The surface that the binder covers on this bacterial YCII-related domain-containing protein is largely helical, with some loop and a little strand. It mixes small nonpolar side chains with many charged ones, most of them acidic. The binder is an antibody Fv.

Target sequence: MSVFALHYTYGGPPELLAEHRPAHRAFLRELHERGVNLASGPLGDDAALVVLEAADAAEVERLIQDDPLVVHGVVTEHTVREWSVTIGAVGGA

Starting design: VH: QVQLVQSGAEVKKPGASVKVSCKAFGYSLTYDLIHWVRQAPGQGLEWVGWISFKNGKTNYAQKFQGRVTMTRDTSISTAYMELSRLRSDDTAVYYCARLGFMRSNPNIWGQGTMVTVSS VL: DIQMTQSPSSVSASVGDRVTIACRASESIDELLNWYQQRPGKAPQLLIYAAKYLQSGVPSRFSGSGSGTDFTLTINSLQPEDFATYYCQQYFRDPRTFGGGTKLEIK

Modelled complex:
């Protein structure tokens, strides 16, 4: 298992984001309960950071295909990069 | 084909324990929560709790805290629910389920295990 | 715990009818509500998640609405296979409580 930084960039009208945000939060909460989403949150009004633990980047790409913000076209770009946590801790509130 | 297959029906006396198994076929449980839900005869659904397959973390409904133990064996893709100090009102069908709604984590229920508690 | 109250507890209807089932949460659950169908002798099956999104393979005659505390499931033009028991369930927080169920019977 490795840790990945997933960065979303949002596009489209703010109304579309607001419409699907509750389902998106449910998706991220479920991933958190599953031990996959270690930490996540918005970056300003138009982006998000999601820190995930998964076998590889391909698994991260597969998991996010079911994110309502991806499904409904709110996420217009994303990146997945492996992240080595060397100082501090992520997850575990 | 993806399915959850549960152990067979059990008849127990009050005060005993029961352990129900739930084995996954055709799908990886690595990132899943397995929920347990029970249904007394002619009654509604009652959530018991979940176990995370990834790390073994559990969360139980308060009603069952101290009487239920959920475990998993990742090597055989199997979840377990043990309920102790059984009483007659524990008589129910016990379901294991993946309560997902995603293509990568679909909603799938086991066939149910009838547990009968009678003297 | 968040209490989920369904109404009615049962309804009789004919094939082709429109039926609406209500679910009320004891506190706000945003839109984090599922609807399940359970046919006699079978495990439940998910119909709707996040109050309004149809699960894959669910016919479009099913719809859900609501947010906060008040939610509805609507079935347009009932079919013979729709006669079953329906449960709402919140997943806003644990314990993930279910409503008491609504039994839909053929008139």
């Amino acid at each position: 298992m490795s840790v990945f930084a997933l960065h979303y960039t949002y596009g489209g009208p703010p109304e579309l984001l607001a419409e699907h945000r509750p389902a998106h939060r449910a998706f991220l909460r479920e991933l958190h309960e599953r031990g996959v989403n270690l930490a996540s949150g918005p970056l300003g009004d138009d982006a998000a950071l999601v820190v995930l633990e998964a076998a590889d980047a391909a698994e991260v790409e597969r998991l996010i295909q079911d994110d309502p913000l991806v499904v409904h076209g709110v996420v217009t770009e994303h990146t997945v990069r492996e992240w080595s946590v060397t100082i501090g801790a992520v997850g575990g509130a | 084909q993806v399915q959850l297959v549960q152990s067979g029906a059990e008849v127990k006396k009050p005060g005993a324990s029961v352990k129900v198994s739930c084995k996954a076929f055709g799908y990886s449980l690595t990132y899943d929560l397995i929920h347990w839900v029970r249904q007394a005869p002619g009654q509604g659904l009652e959530w018991v709790g979940w176990i995370s397959f990834k790390n073994g973390k559990t969360n139980y409904a308060q009603k069952f805290q101290g009487r239920v133990t959920m475990t998993r064996d990742t090597s055989i893709s199997t979840a377990y629910m043990e309920l102790s100090r059984l009483r007659s009102d524990d008589t129910a069908v016990y379901y294991c389920a993946r309560l997902g709604f995603m293509r990568s984590n679909p909603n799938i229920w086991g066939q149910g295990t009838m547990v009968t508690v009678s003297s | 715990d968040i209490q989920m109250t369904q109404s009615p507890s049962s309804v009789s209807a004919s094939v082709g009818d429109r039926v609406t089932i209500a679910c009320r949460a004891s506190e706000s659950i945003d839109e984090l509500l599922n609807w399940y169908q359970q046919r006699p002798g079978k495990a439940p099956q998910l119909l709707i998640y996040a109050a309004k999104y149809l699960q894959s393979g669910v016919p479009s005659r099913f719809s859900g609405s609501g947010s906060g505390t008040d939610f509805t499931l609507t079935i347009n033009s009932l079919q013979p296979e729709d006669f079953a028991t329906y449960y709402c369930q919140q997943y806003f927080r644990d314990p993930r409580t279910f409503g008491g169920g609504t039994k839909l019977e053929i008139k």

All structures and binding outcomes here are computed predictions, not measurements. Binder residues carry H: for the heavy chain or L: for the light chain, and target residues have no prefix. Numbering is sequential along each chain, not by an antibody scheme. Each round modifies the incumbent, the best design so far, and is judged against it.

The first round changes H:Met102 to Gly in CDR-H3, where the methionine rests against Phe27 and Asp66. With glycine in place, the binder is predicted to outperform the starting design, and it becomes the incumbent. Glycine only grazes Asp66. Elsewhere, H:Lys54 reaches Met1 and H:Tyr31 loses a backbone hydrogen bond to Arg34. These contacts do not explain the gain, though a smaller, more flexible residue may relieve strain in the loop.

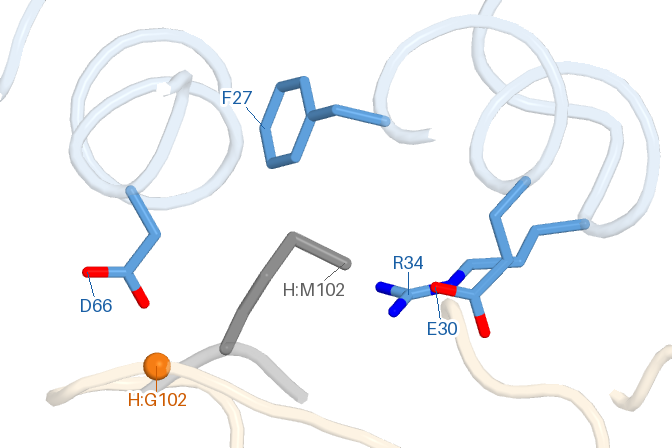
H:Met102 to Gly beside Phe27, Glu30, Arg34 and Asp66, with the old side chain gray, the new residue orange and the target's residues blue. Dashes in these pictures mark polar contacts in a single prediction; the description keeps to bonds found in a majority of the models.

Round two changes H:Ser52 to Glu in CDR-H2. The serine lies against Arg34 and hydrogen-bonds to its backbone. In the model, the substitution appears to compromise binding severely. No reliable arrangement of the complex emerges, but a plausible cause is that a long, charged side chain cannot fit so near the target's backbone.

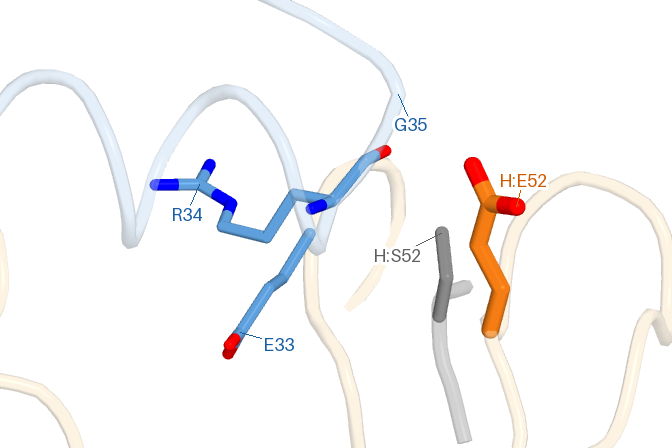
H:Ser52 to Glu, with Glu33, Arg34 and Gly35.

Round three takes H:Tyr31 to Trp in CDR-H1. The tyrosine touches Met1, Val36, Ala54, Glu59 and Leu63 and hydrogen-bonds to the backbone of Ala55. The change seems to hurt predicted binding badly. Tryptophan keeps Met1 and Val36 but settles toward Gly35 and Glu53. The Ala55 bond disappears, as does the hold of H:Ser52 on Arg34, suggesting that the larger ring disturbs the surrounding fit.

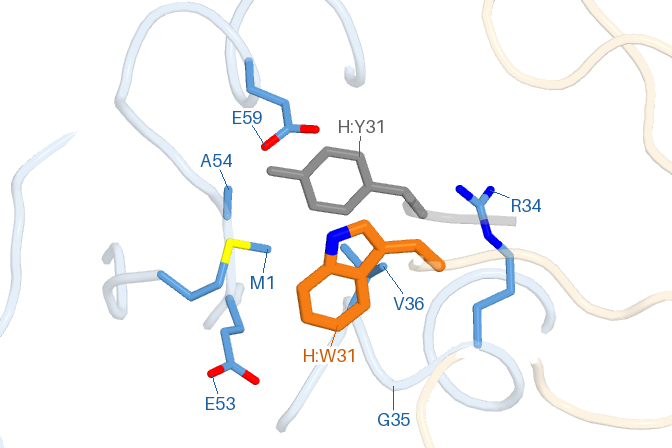
H:Tyr31 to Trp among Met1, Arg34, Gly35, Val36, Glu53, Ala54 and Glu59.

Round four changes the same residue, H:Tyr31, to Lys. Relative to the incumbent, computed binding deteriorates sharply. Lysine retains only Met1 and Val36, and new CDR-H3 contacts with Phe27 and Glu30 do not compensate. Probably neither lysine nor tryptophan reproduces tyrosine's combination of a compact ring and a hydroxyl.

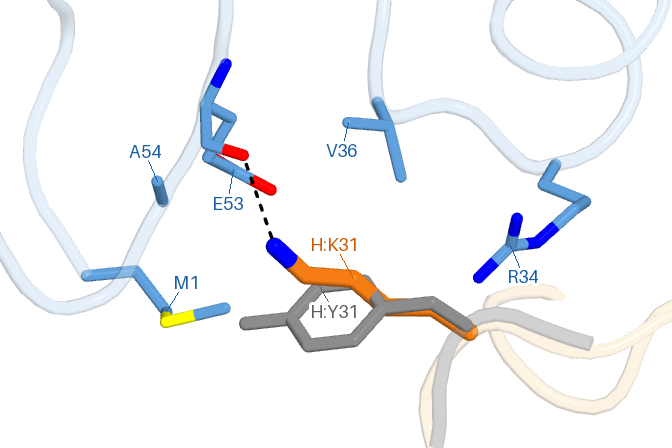
H:Tyr31 to Lys near Met1, Val36 and Glu53, with the old binder laid onto the new pose.

Round five changes H:Ser104 to Thr. This CDR-H3 serine hydrogen-bonds to Gln65 and Asp66. With threonine in place, the binder is expected to roughly match the incumbent, so serine stays. Threonine still touches Gln65, without the hydrogen bond, and preserves both backbone and side-chain bonds to Asp66. The shared hydroxyl likely accounts for the tolerance.

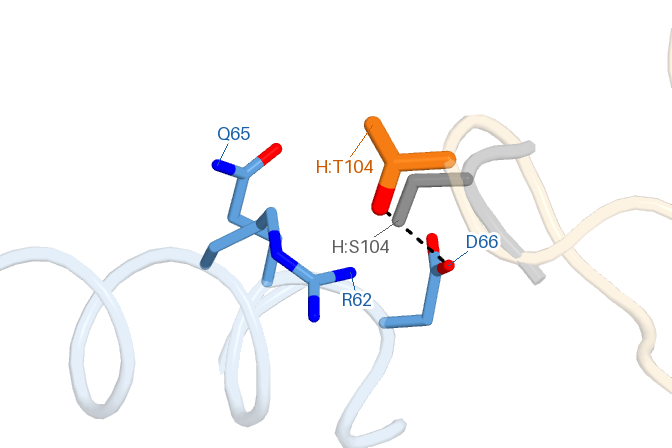
H:Ser104 to Thr, with Arg62, Gln65 and Asp66.

Round six takes H:Lys54 to Asn in CDR-H2. The lysine touches Met1, hydrogen-bonds to the Gly35 backbone and forms a salt bridge with Glu53. As modelled, the substitution appears to weaken binding greatly, and the binder cannot be placed with confidence. Asparagine presumably lacks both the reach and the charge to engage Glu53.

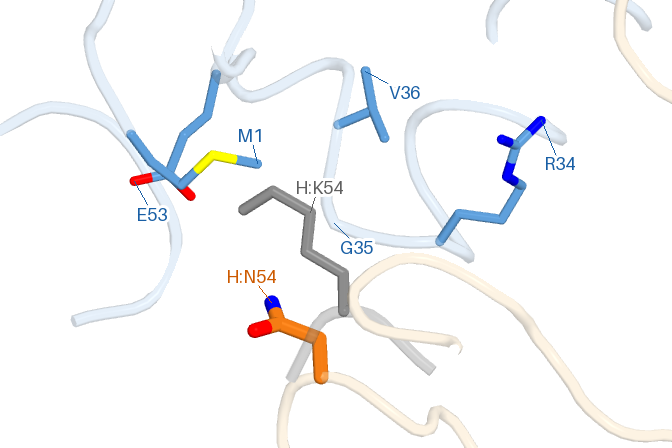
H:Lys54 to Asn near Met1, Gly35 and Glu53.

Round seven changes H:Trp50, whose ring leans on Glu33, to His. The change seems to do little to predicted binding, and tryptophan is retained. Histidine scarcely reaches Glu33, which suggests that this packing contributes little.

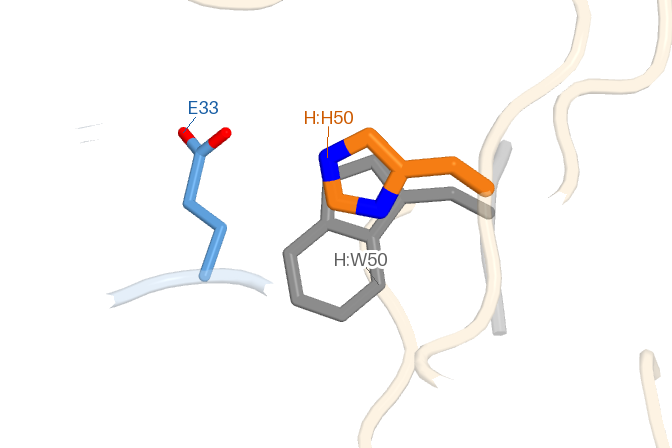
H:Trp50 to His beside Glu33.

Round eight changes H:Leu33 to Phe in CDR-H1, where leucine sits against Glu33 and Arg34. Compared with the incumbent, predicted binding falls steeply. There is no trustworthy pose to inspect. The aliphatic stems of those charged target residues may accommodate leucine while leaving too little room for a rigid ring.

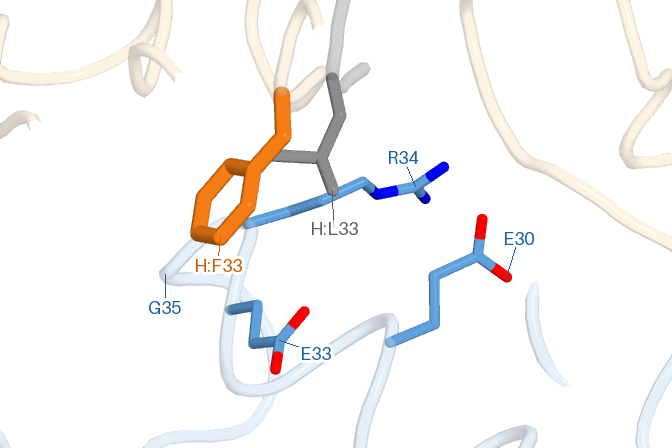
H:Leu33 to Phe, with Glu30, Glu33, Arg34 and Gly35.

Round nine takes H:Thr30, which just brushes Met1, to Trp. With this substitution, the binder is predicted to underperform the incumbent by a wide margin. Tryptophan makes fuller contact with Met1, but H:Tyr31 loses Leu63 and H:Ser52 lets go of Arg34. The added bulk seems to gain its contact at the expense of nearby residues.

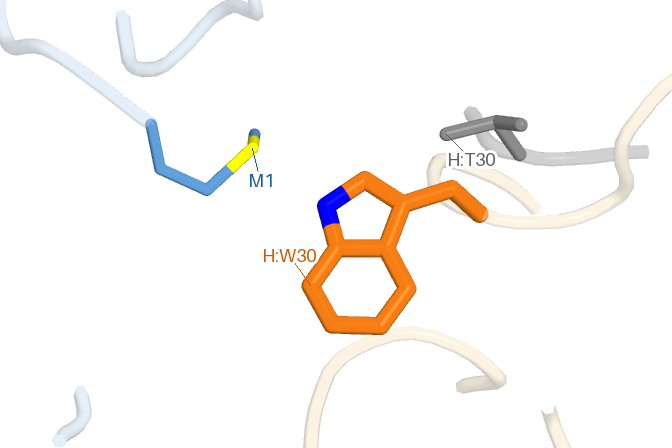
H:Thr30 to Trp beside Met1.

Round ten combines H:Tyr31 to Arg with H:Ser52 to Tyr. The original tyrosine covers the patch around Val36 and Ala54, and the serine bonds to the Arg34 backbone. In the calculation, the pair appears to compromise binding severely, leaving no dependable pose. Neither substitution can be blamed individually, although both positions have already proved sensitive.

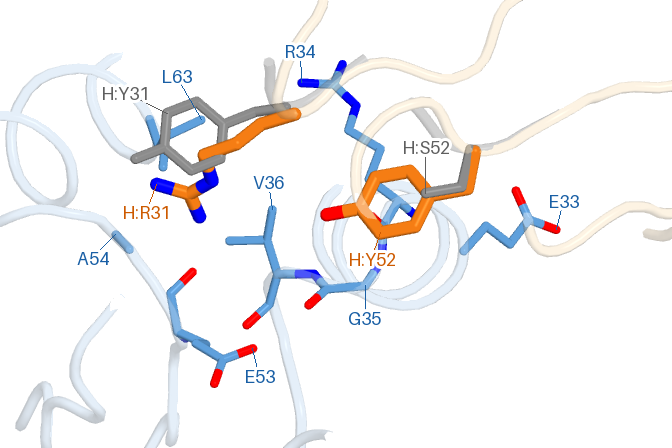
H:Tyr31 to Arg and H:Ser52 to Tyr near Glu33, Arg34, Val36 and Glu53, with the variant laid onto the earlier design's pose.

Round eleven changes H:Arg103 to Pro in CDR-H3. The arginine engages Asp66 only through its own backbone. The change seems to help predicted binding, and proline joins H:Gly102 in the incumbent. Its ring lies against Asp66 and Val71, while H:Asp32 gains a salt bridge to Arg34 and L:Tyr53 regains packing with His20. Proline gives up the backbone hydrogen bond, but may repay it through nonpolar contact and a stiffer loop.

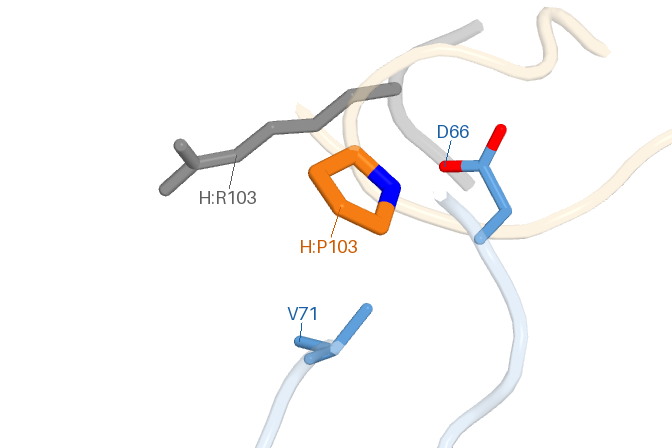
H:Arg103 to Pro, with Asp66 and Val71.

Round twelve changes H:Asn105 to Lys. The asparagine rests on Asp66 and bonds to it through the binder's backbone. Relative to the incumbent, computed binding is essentially unchanged, and asparagine stays. Lysine keeps the backbone bond but loses the packing and forms no salt bridge, so its charge apparently goes unused.

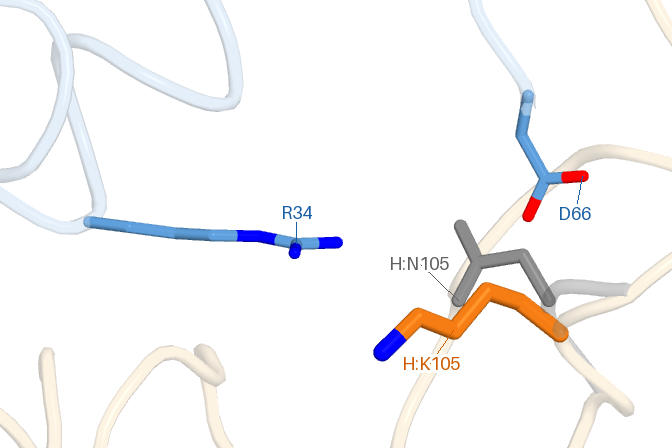
H:Asn105 to Lys, with Arg34 and Asp66.

Round thirteen takes L:Asp30 to Tyr in CDR-L1, where the aspartate has no lasting contact with the target. With tyrosine in place, the binder is predicted to outperform the incumbent and replaces it. The ring meets Pro22 and the pose shifts. H:Tyr31 leaves Ala54, Ala55 and Glu59 for Gly35 and a hydrogen bond to Glu53, while H:Ser52 bonds to the Glu33 backbone. Aromatic rings pair well with proline, a likely source of the gain, though the shift may also contribute.

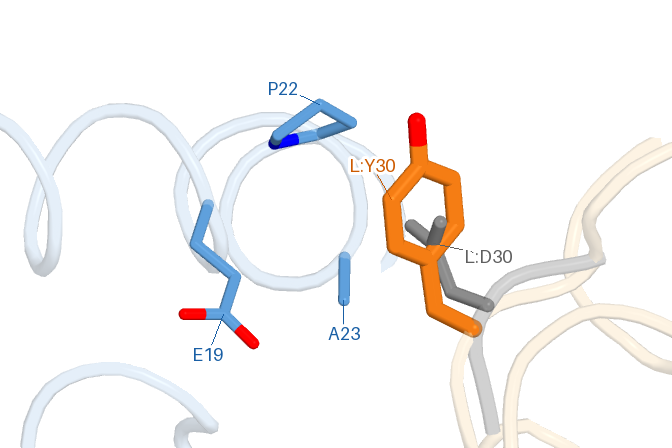
L:Asp30 to Tyr near Glu19, Pro22 and Ala23, with the old binder laid onto the new pose.

Round fourteen pairs L:Glu31 to Asn with L:Phe92 to Glu. The glutamate in CDR-L1 hydrogen-bonds to His72, and the phenylalanine in CDR-L3 covers Pro22 and Ala26. Against the incumbent, predicted binding deteriorates greatly. L:Asn31 merely skims Glu19, Pro22 and Ala23, and L:Glu92 makes a backbone hydrogen bond to Arg29. The pose shifts, returning H:Tyr31 to its earlier partners. Losing the nonpolar cover, the His72 bond or both could be responsible.

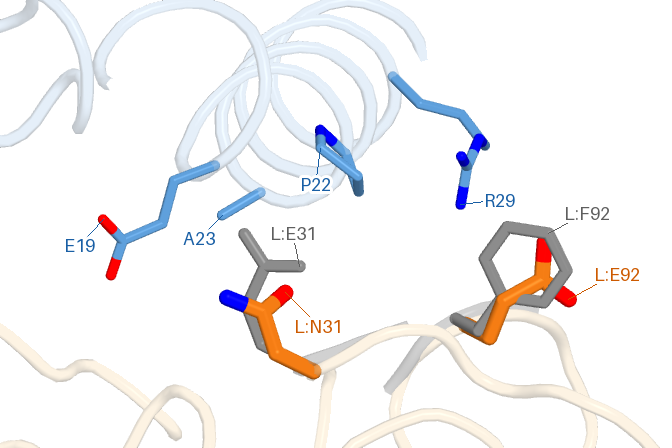
L:Glu31 to Asn and L:Phe92 to Glu near Glu19, Pro22, Ala23 and Arg29, with the old binder laid onto the new pose.

Round fifteen changes H:Leu29, a CDR-H1 residue with no persistent target contact, to Ile. The change seems to do nothing appreciable to modelled binding, and the incumbent stands. Isoleucine also stays clear of the target, so this conservative exchange probably leaves the interface undisturbed.

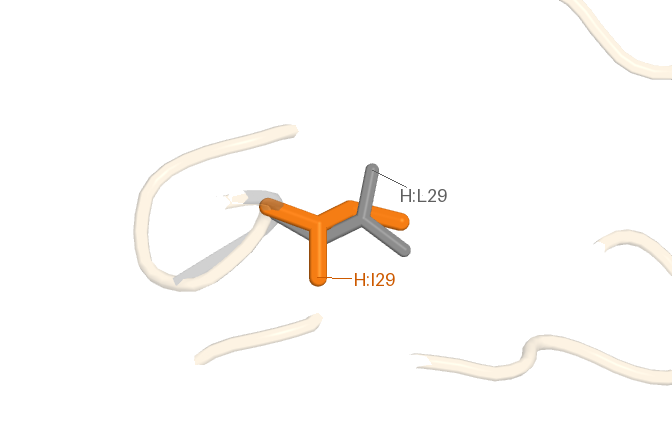
H:Leu29 to Ile, with no target residue close enough to be drawn.

Round sixteen combines H:Leu29 to Ile with H:Ser52 to Ala. The leucine lies off the interface, while the serine now bonds to the Glu33 backbone. In the model, the pair appears to boost binding, and both substitutions are carried forward. Alanine touches Glu33 only lightly, and H:Lys54 recovers its bond to the Gly35 backbone. Since isoleucine alone is neutral, alanine is the likelier cause, though it is not tested by itself. Small size seems to matter more here than a hydroxyl.

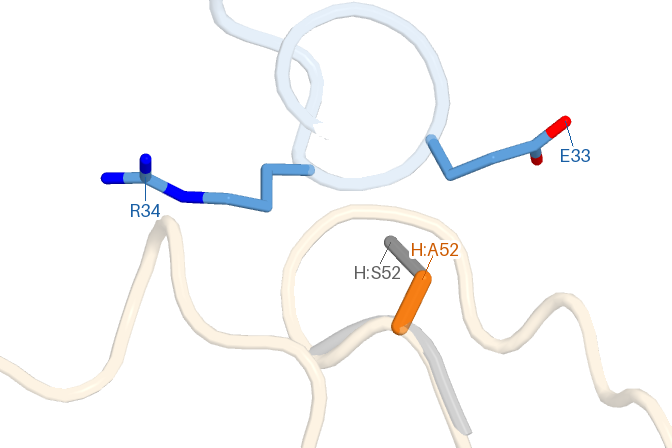
H:Ser52 to Ala, with Glu33 and Arg34.

Round seventeen takes L:Phe92, still lying over Pro22 and Ala26, to Thr. The change seems to hurt predicted binding. Threonine loses Pro22 and hardly reaches Ala26, from which H:Phe101 also withdraws. This isolated substitution suggests that the small side chains of this helix need a broad nonpolar partner, consistent with round fourteen.

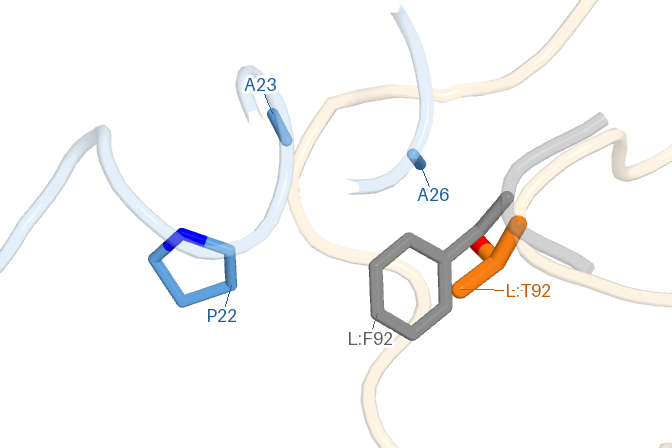
L:Phe92 to Thr, with Pro22, Ala23 and Ala26.

Round eighteen changes H:Lys57 to Phe in CDR-H2, where the lysine forms a salt bridge with Glu33. Relative to the incumbent, expected binding remains about the same, and lysine is kept. Phenylalanine finds no stable contact. The bridge thus appears dispensable, as ion pairs often are when water competes for them.

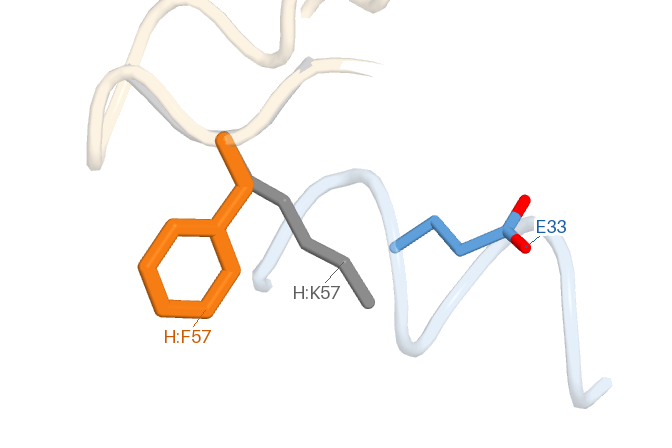
H:Lys57 to Phe beside Glu33.

The best design overall is that of round sixteen. It carries H:Leu29 to Ile, H:Ser52 to Ala, H:Met102 to Gly, H:Arg103 to Pro and L:Asp30 to Tyr. It is predicted to bind far better than the start, with a confidently modelled interface.

Final design: VH: QVQLVQSGAEVKKPGASVKVSCKAFGYSITYDLIHWVRQAPGQGLEWVGWIAFKNGKTNYAQKFQGRVTMTRDTSISTAYMELSRLRSDDTAVYYCARLGFGPSNPNIWGQGTMVTVSS VL: DIQMTQSPSSVSASVGDRVTIACRASESIYELLNWYQQRPGKAPQLLIYAAKYLQSGVPSRFSGSGSGTDFTLTINSLQPEDFATYYCQQYFRDPRTFGGGTKLEIK

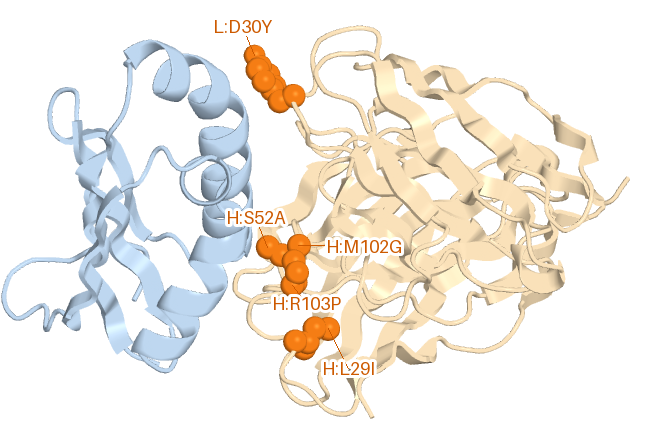
The whole final complex, with the target pale blue, the binder pale orange and the side chains that differ from the start as orange spheres.

On this target, the predictions favor a closely fitted heavy chain around Glu33 through Val36 and the nearby Glu53. That means tyrosine at H:31 for packing and hydrogen bonding, leucine at H:33, a small residue such as alanine at H:52, and lysine at H:54 to pair with Glu53. In CDR-H3 they favor glycine at H:102 and proline at H:103. Alongside these, H:Phe101 covers Ala26, Phe27 and Glu30, and either serine or threonine at H:104 bonds to Asp66. On the light chain they favor aromatic rings at L:30 and L:92 over Pro22, Ala23 and Ala26.

Positions H:29, H:50, H:57 and H:105 tolerate the substitutions tried. The predictions argue against extra bulk at H:30, H:33 or H:52, replacing H:Tyr31, a short neutral side chain at H:54, and a polar one in place of the ring at L:92.